The target was an archaeal DUF309 domain-containing protein. Its site was mostly helical, with an acidic stretch, a largely nonpolar patch and an arginine-bearing edge.

Target sequence: MTDIGNLWSNAILEHNKDEYFEAHELFEDIWLELDDRNEKDIVQTLAQADALAVHLETGNLAAAKRLMRQLPELSQKFPKEYRNINLVEFKLWLTQMISIVPDVDNILQISNIKPPKLLNCRKK

Starting nanobody: QVQLVETGGGLVQPGGSLRLSCTASGFTISKRRMNWVRQAPGKGLEWLSSIRPTVNYKTYADSVKGRFTISRDNAKNTLYLQMNSLQPDDTAVYFCARLFIVDGEIYPIYWGQGTQVTVSS

Predicted structure:
């Protein structure tokens, strides 16, 4: 049974456990179920950013650089909040990686390769 | 510990059929996207097929569509690739894998040792 709410909750949990490959897979499943183009783009950004995290952790610099073909455009549209998750710190991390990854030739030149946790927005 | 073990390869004549198996341990195959890829002699990896957990959503490369069928047995935690109408160009080492595809390129995250399929007279 497919329930986007359950997939979303599970993707956030896996991301916050540093299971970025599994989070990526769950975000892709959500992407397939969504109809709205704007929501699809948000989730695609999350999926590709978690893929980036995996490649940085495993030292797969070539793969990290290939993701830079789409991530800059996706990042520009990326919102500060989606489904009650605060995305501000995540966007900042992603913007930093986009600025660094294309120009390095050794993975050891990159610091702060772990994305921040995805946390609920504060209640008003 | 994640492990994937491919079996069922062998020598087969052109036009023949073969079923590959991939037994997984360390995770539940029914809840994950799973893939078959192959590597022909002197060539890179070629993606063949994927199966996703929702509604058994199956996709195939054009080169194998209609001839190959991906499936799984959740009780045995096993993935299958049924290969029909085999041709010499299908000769390769076949792997089941968990992977990324980035801009058309394959990046395996988990894969087994592979199983050799040889199609020859």
């Amino acid at each position: 049974m497919t329930d986007i709410g359950n997939l979303w909750s599970n993707a956030i949990l896996e991301h916050n456990k540093d299971e970025y490959f599994e989070a990526h897979e769950l975000f892709e499943d959500i992407w397939l179920e969504l109809d709205d183009r704007n929501e699809k783009d948000i989730v695609q950004t999350l999926a590709q950013a978690d893929a980036l995290a995996v490649h940085l952790e495993t030292g797969n610099l070539a793969a990290a650089k290939r993701l830079m073909r789409q991530l800059p455009e996706l990042s520009q549209k990326f919102p500060k909040e989606y489904r009650n998750i605060n995305l501000v710190e995540f966007k900042l991390w992603l913007t930093q990686m986009i600025s660094i990854v294309p120009d390095v030739d050794n993975i050891l030149q990159i610091s702060n390769i772990k994305p921040p946790k995805l946390l609920n927005c504060r209640k008003k | 510990q994640v492990q994937l073990v491919e079996t069922g390869g062998g020598l087969v004549q052109p036009g023949g059929s073969l079923r590959l198996s991939c037994t997984a341990s360390g995770f539940t195959i029914s809840k994950r996207r799973m893939n078959w890829v192959r590597q022909a002699p002197g060539k890179g990896l070629e993606w063949l097929s994927s199966i996703r957990p929702t509604v058994n959503y199956k996709t195939y490369a054009d080169s194998v569509k209609g001839r190959f069928t991906i499936s799984r047995d959740n009780a045995k935690n096993t993935l299958y690739l049924q290969m029909n109408s085999l041709q010499p160009d299908d000769t390769a080492v076949y792997f089941c894998a968990r992977l990324f595809i980035v801009d058309g390129e394959i990046y395996p995250i988990y894969w087994g040792q592979g199983t050799q399929v040889t199609v020859s007279s």

Numbering runs sequentially along each chain and follows no antibody scheme. Structures and outcomes alike were computed rather than measured, so every effect on binding is a prediction.

In the starting design, the first baseline, binder R32, R33, R52 and R98 formed salt bridges across target E22, E25, E28 and D29. From CDR3, binder F100 lay against target F21, H24, A51, V54 and H55, while binder I109 and Y110 also covered target F21. Binder V102, D103, E105 and Y107 gathered around target R66.

The first mutant, T54Q in CDR2 with D103N and Y107F in CDR3, was expected to hurt binding. Binder Q54 gained a hydrogen bond to target D29, but neutral N103 gave up the salt bridges to target R66 and R69, and F107, lacking the hydroxyl, no longer reached target N60. The losses probably outweighed the gain.

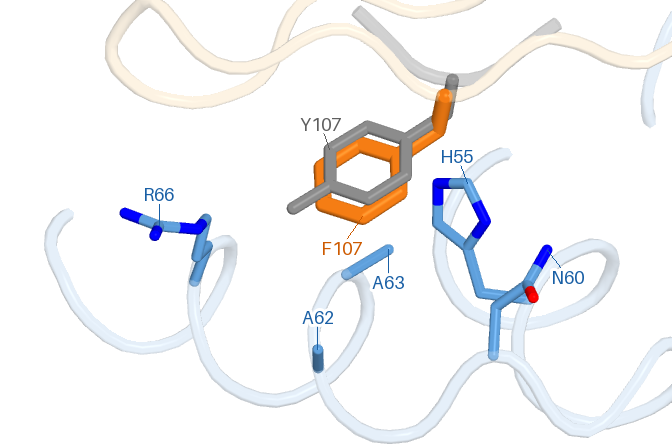
Binder Y107F is shown beside target H55, N60, A63 and R66, with the old side chain gray, the new one orange and target residues blue. In every panel, a dashed line is a polar contact in that particular model; the discussion ignores those that don't recur across predictions.

D103P with Y107E was expected to hurt badly. The nanobody could no longer be placed reliably, so there were no new contacts to read. Proline removed the charge facing target R66 and R69 and may have constrained CDR3, while glutamate replaced the ring that had rested on target H55 and A63.

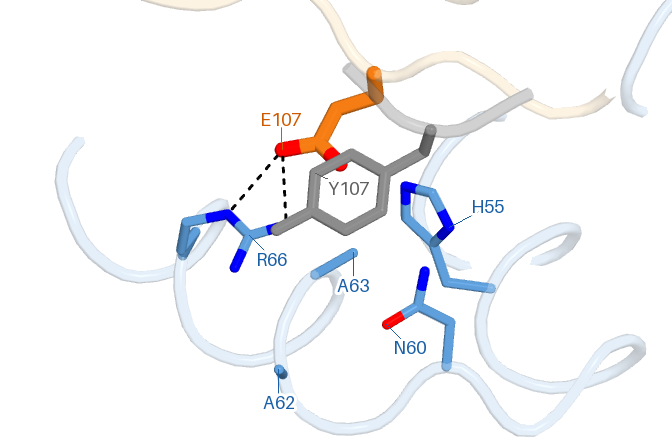
Binder Y107E is drawn with target H55, N60, A63 and R66.

Combining R32Y in CDR1 with Y107A was also expected to do serious harm, and left no dependable binding geometry. Tyrosine could not reproduce binder R32's salt bridge to target E22, and alanine kept little of binder Y107's packing surface. Either loss could have been responsible.

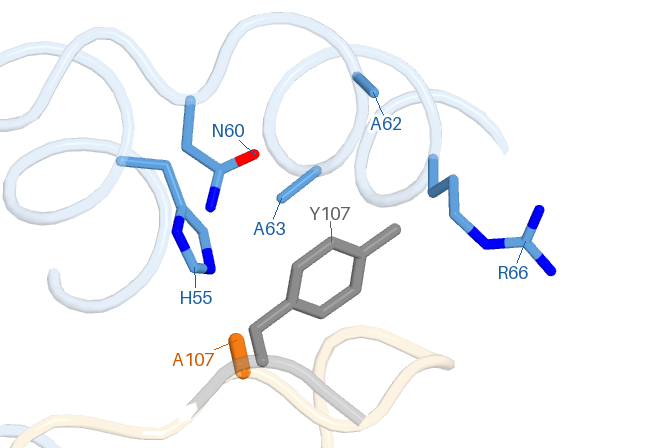
Binder Y107A, overlaid on the earlier design's pose, appears near target H55, N60, A63 and R66.

For F100V and V102L, both in CDR3, the expected damage was again large. No convincing complex emerged. Valine may have been too short to fill binder F100's place among target F21, H24 and A51, or leucine too bulky where binder V102 had met target R66 and L67.

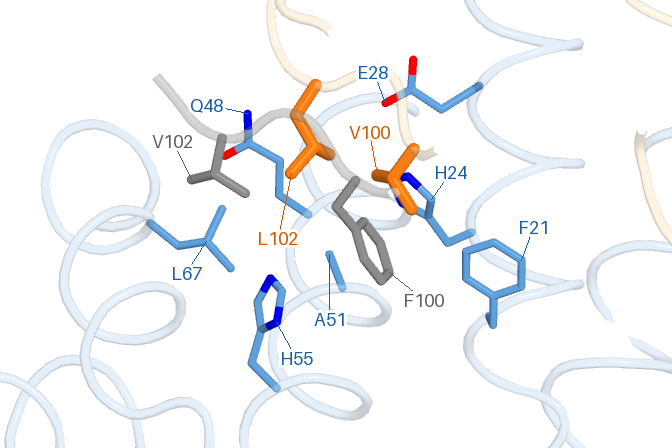
Binder F100V and V102L are shown among target F21, H24, A51, H55 and L67.

The CDR3 mutations D103Q, E105Y and Y107E were together expected to hurt severely. The nanobody shifted: its Q103 left the target arginines for target W31 and Q44, and its Y105 lay on target L67 instead of R66. Binder E107 did pair with target R66, but binder R33 changed acidic partners and binder R52 lost target E28 and L32. The new salt bridges apparently could not make up for the rearrangement.

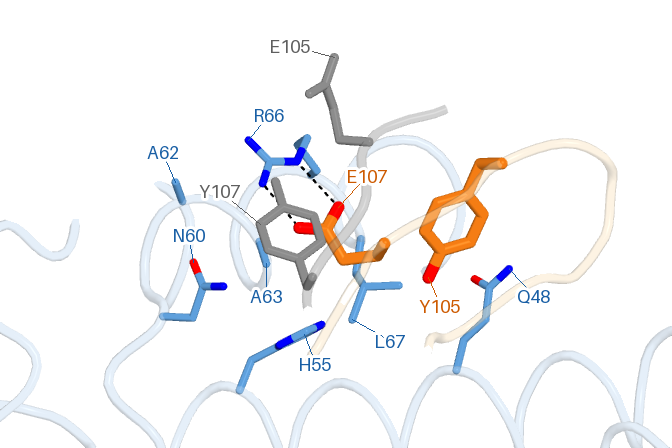
Binder Y107E and E105Y appear with target H55, A63, R66 and L67.

In CDR2, R52K with Y57W was expected to weaken binding greatly, and the placement became uncertain. Binder R52 had bridged target E28 and D29 while lying on target L32, which binder Y57 only grazed. Lysine kept the charge but lacked arginine's broad hydrogen-bonding group, a plausible cause, though the bulky tryptophan could not be excluded.

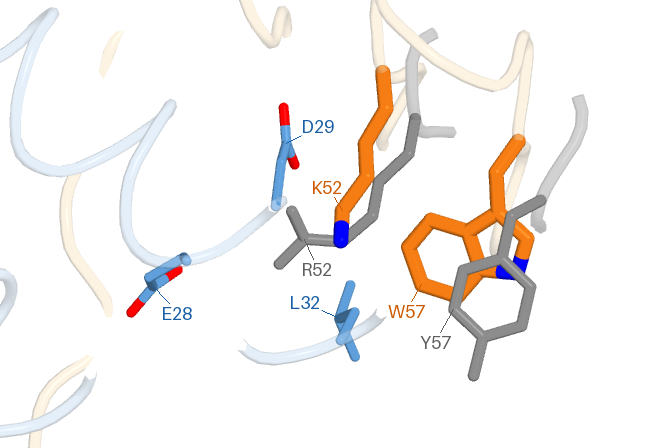
Binder R52K and Y57W are drawn beside target E28, D29 and L32.

V102I with I109L was expected to hurt a great deal. Binder V102 had contacted target R66 and L67, and binder I109 target F21, but the mutant gave no trustworthy pose. The contacts did not explain so large an effect from such conservative changes.

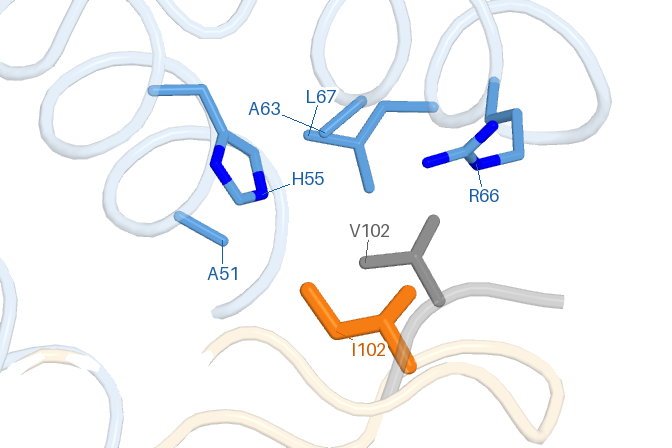
Binder V102I is shown near target A51, H55, A63, R66 and L67.

R52A and Y107S together brought a heavy expected loss of binding, again without a reliable complex. These small residues removed both the arginine paired with target E28 and D29 and the ring against target H55, presumably loosening CDR2 and CDR3 at once. The starting design remained the baseline.

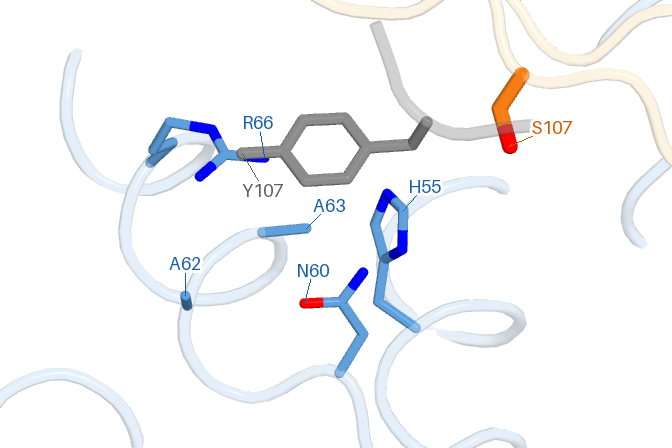
Binder Y107S appears beside target H55, N60, A63 and R66.

T54V with F100L was expected to help, and became the baseline. Binder T54 had only brushed target T2 and E33, whereas valine settled against target D29 and E33. Binder L100 kept the phenylalanine's partners, so that patch did not require an aromatic ring. Binder R33 and R98 lost their salt bridges to target E25, and binder V102 left target R66. Improved packing may have compensated, though neither mutation was tested alone.

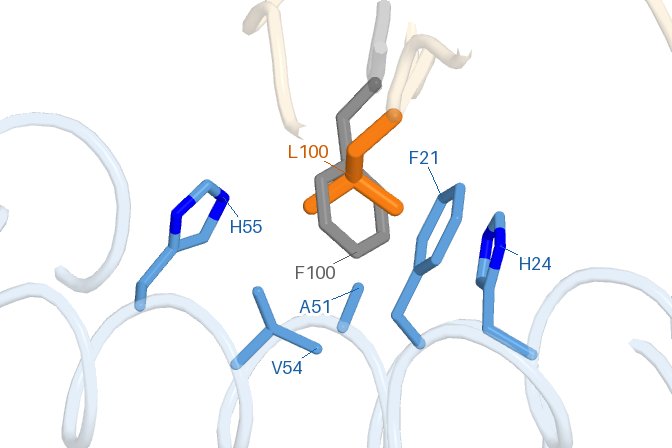
Binder F100L is drawn among target F21, H24, A51, V54 and H55.

On this baseline, R52S with E105D was expected to hurt sharply. Binder S52 scarcely reached target D29 and L32, and the arginine's salt bridges were gone. Binder D105 paired with target R66, and binder R33 and R98 picked up acidic partners, which suggested that charge pairs elsewhere were a poor substitute for binder R52.

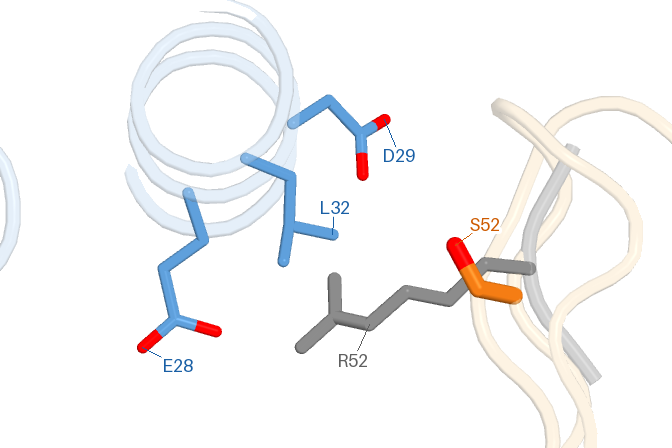
Binder R52S is shown with target E28, D29 and L32.

R32K, Y57R and I109M were jointly expected to help, and all were carried forward. Binder K32 preserved the salt bridge to target E22, while binder R57 traded packing against target L32 for a salt bridge to target E33. Binder M109 stayed on target F21 and extended to target V54, and binder R33 paired with target E28. Extra positive charge and a longer, flexible nonpolar side chain both plausibly suited their surroundings, but their shares could not be separated.

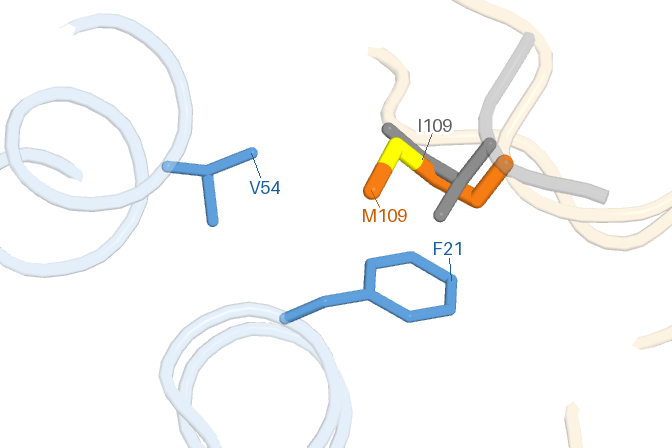
Binder I109M appears with target F21 and V54.

Introducing K32Y and V54T was expected to hurt. Binder Y32 made only glancing contact with target E22, where lysine had formed a salt bridge. Binder T54 kept target T2 but lost valine's contact with target D29 and E33. Both mutations seemed to loosen the hold on the acidic stretch.

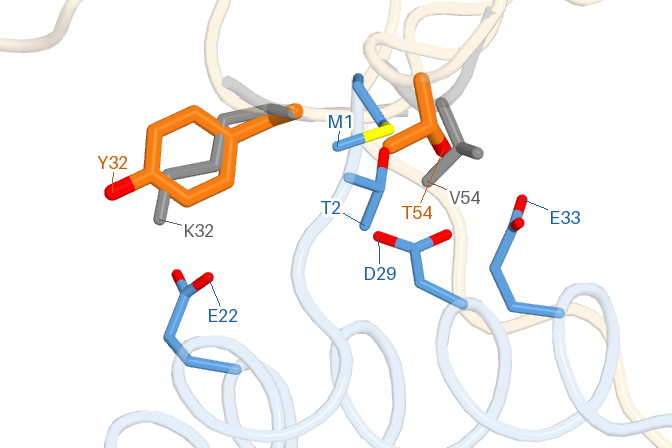
Binder V54T and K32Y are drawn with target T2, E22, D29 and E33.

The mutant carrying P53L, V54I and I101L was expected to bind less well than the baseline. Binder I54 added contact with target L7, while binder L53 and L101 remained as peripheral as their predecessors. Binder R33 gained a salt bridge to target E25, but binder R52 lost its own to target E28. Perhaps removing the proline or adding bulk nearby disturbed that arginine.

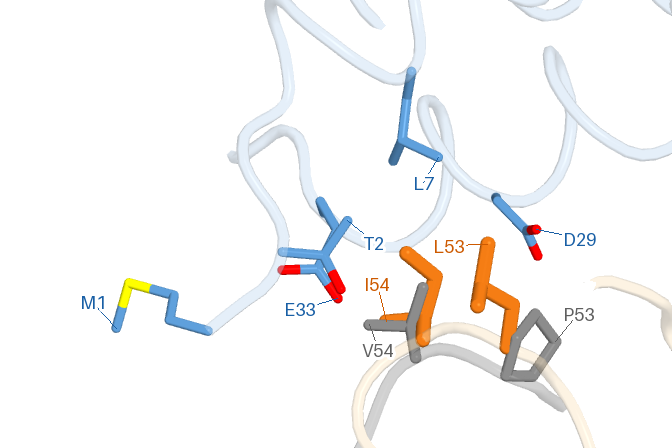
Binder V54I and P53L are shown near target T2, L7, D29 and E33.

K32S with M109V was expected to hurt considerably. Binder S32 lost target E22 and found no lasting partner, and binder V109 kept target F21 but fell short of target V54. Although binder L100 picked up target H55, the lost charge and reach probably mattered more.

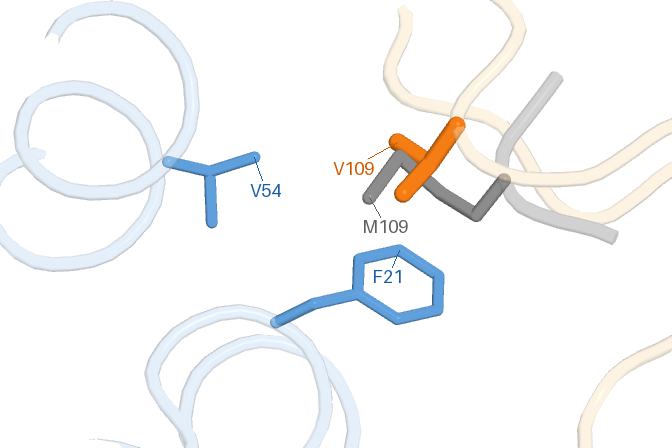
Binder M109V is drawn beside target F21 and V54.

V55K with D103N was expected to help, and both were kept. In CDR2, binder V55 had made no consistent contact, whereas lysine lay along target E33 and formed a salt bridge with it. Binder D103 by now only skimmed target R66, R69 and Q70, and asparagine instead hydrogen-bonded to target Q48. D103N had also been in the unfavorable first mutant, but with different companions and with salt bridges still to lose, so its own contribution remained uncertain.

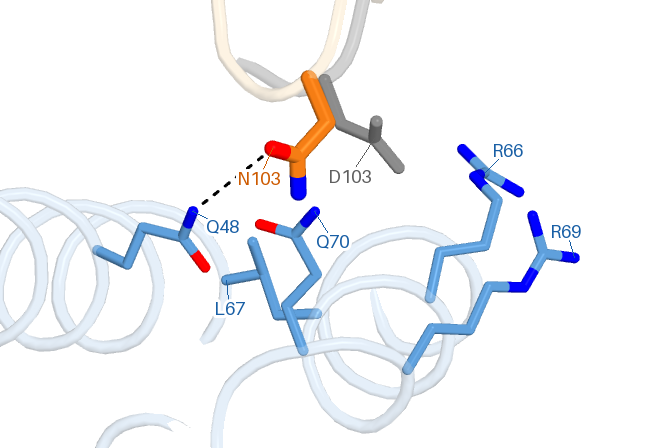
Binder D103N appears among target Q48, R66, R69 and Q70.

That mutant was the best design overall, predicted to bind far better than the start. It carried R32K, T54V, V55K, Y57R, F100L, D103N and I109M.

Final sequence: QVQLVETGGGLVQPGGSLRLSCTASGFTISKKRMNWVRQAPGKGLEWLSSIRPVKNRKTYADSVKGRFTISRDNAKNTLYLQMNSLQPDDTAVYFCARLLIVNGEIYPMYWGQGTQVTVSS

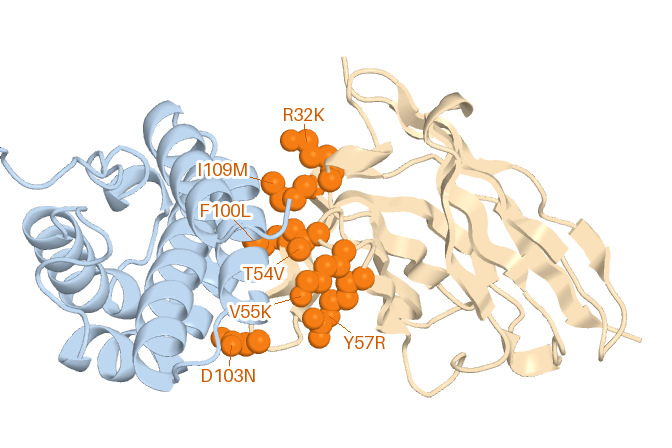
The whole final complex is shown with the target pale blue, the binder pale orange and the side chains that differ from the start as orange spheres.

Against this target, the predictions favored positive side chains along the acidic stretch: lysine or arginine at binder position 32 for target E22, binder R33 and R52 for target E28, with R52 also reaching target D29, and binder K55 for target E33. Valine suited binder position 54, and binder R57 ended up resting on target L32. On the nonpolar patch around target F21 and V54, they favored side chains with sufficient reach, namely binder L100 and M109, supported by binder R98 and Y110. The rest of CDR3 did best with V102 against target L67, N103 at target Q48, E105 at target R66 and Y107 over target H55 and A63.

They disfavored mutants that removed the charge at binder position 32, replaced binder R52 or Y107, enlarged binder V102, or shortened binder position 100 or 109 to valine. Since every mutation arrived in company, these preferences were inferences from combinations.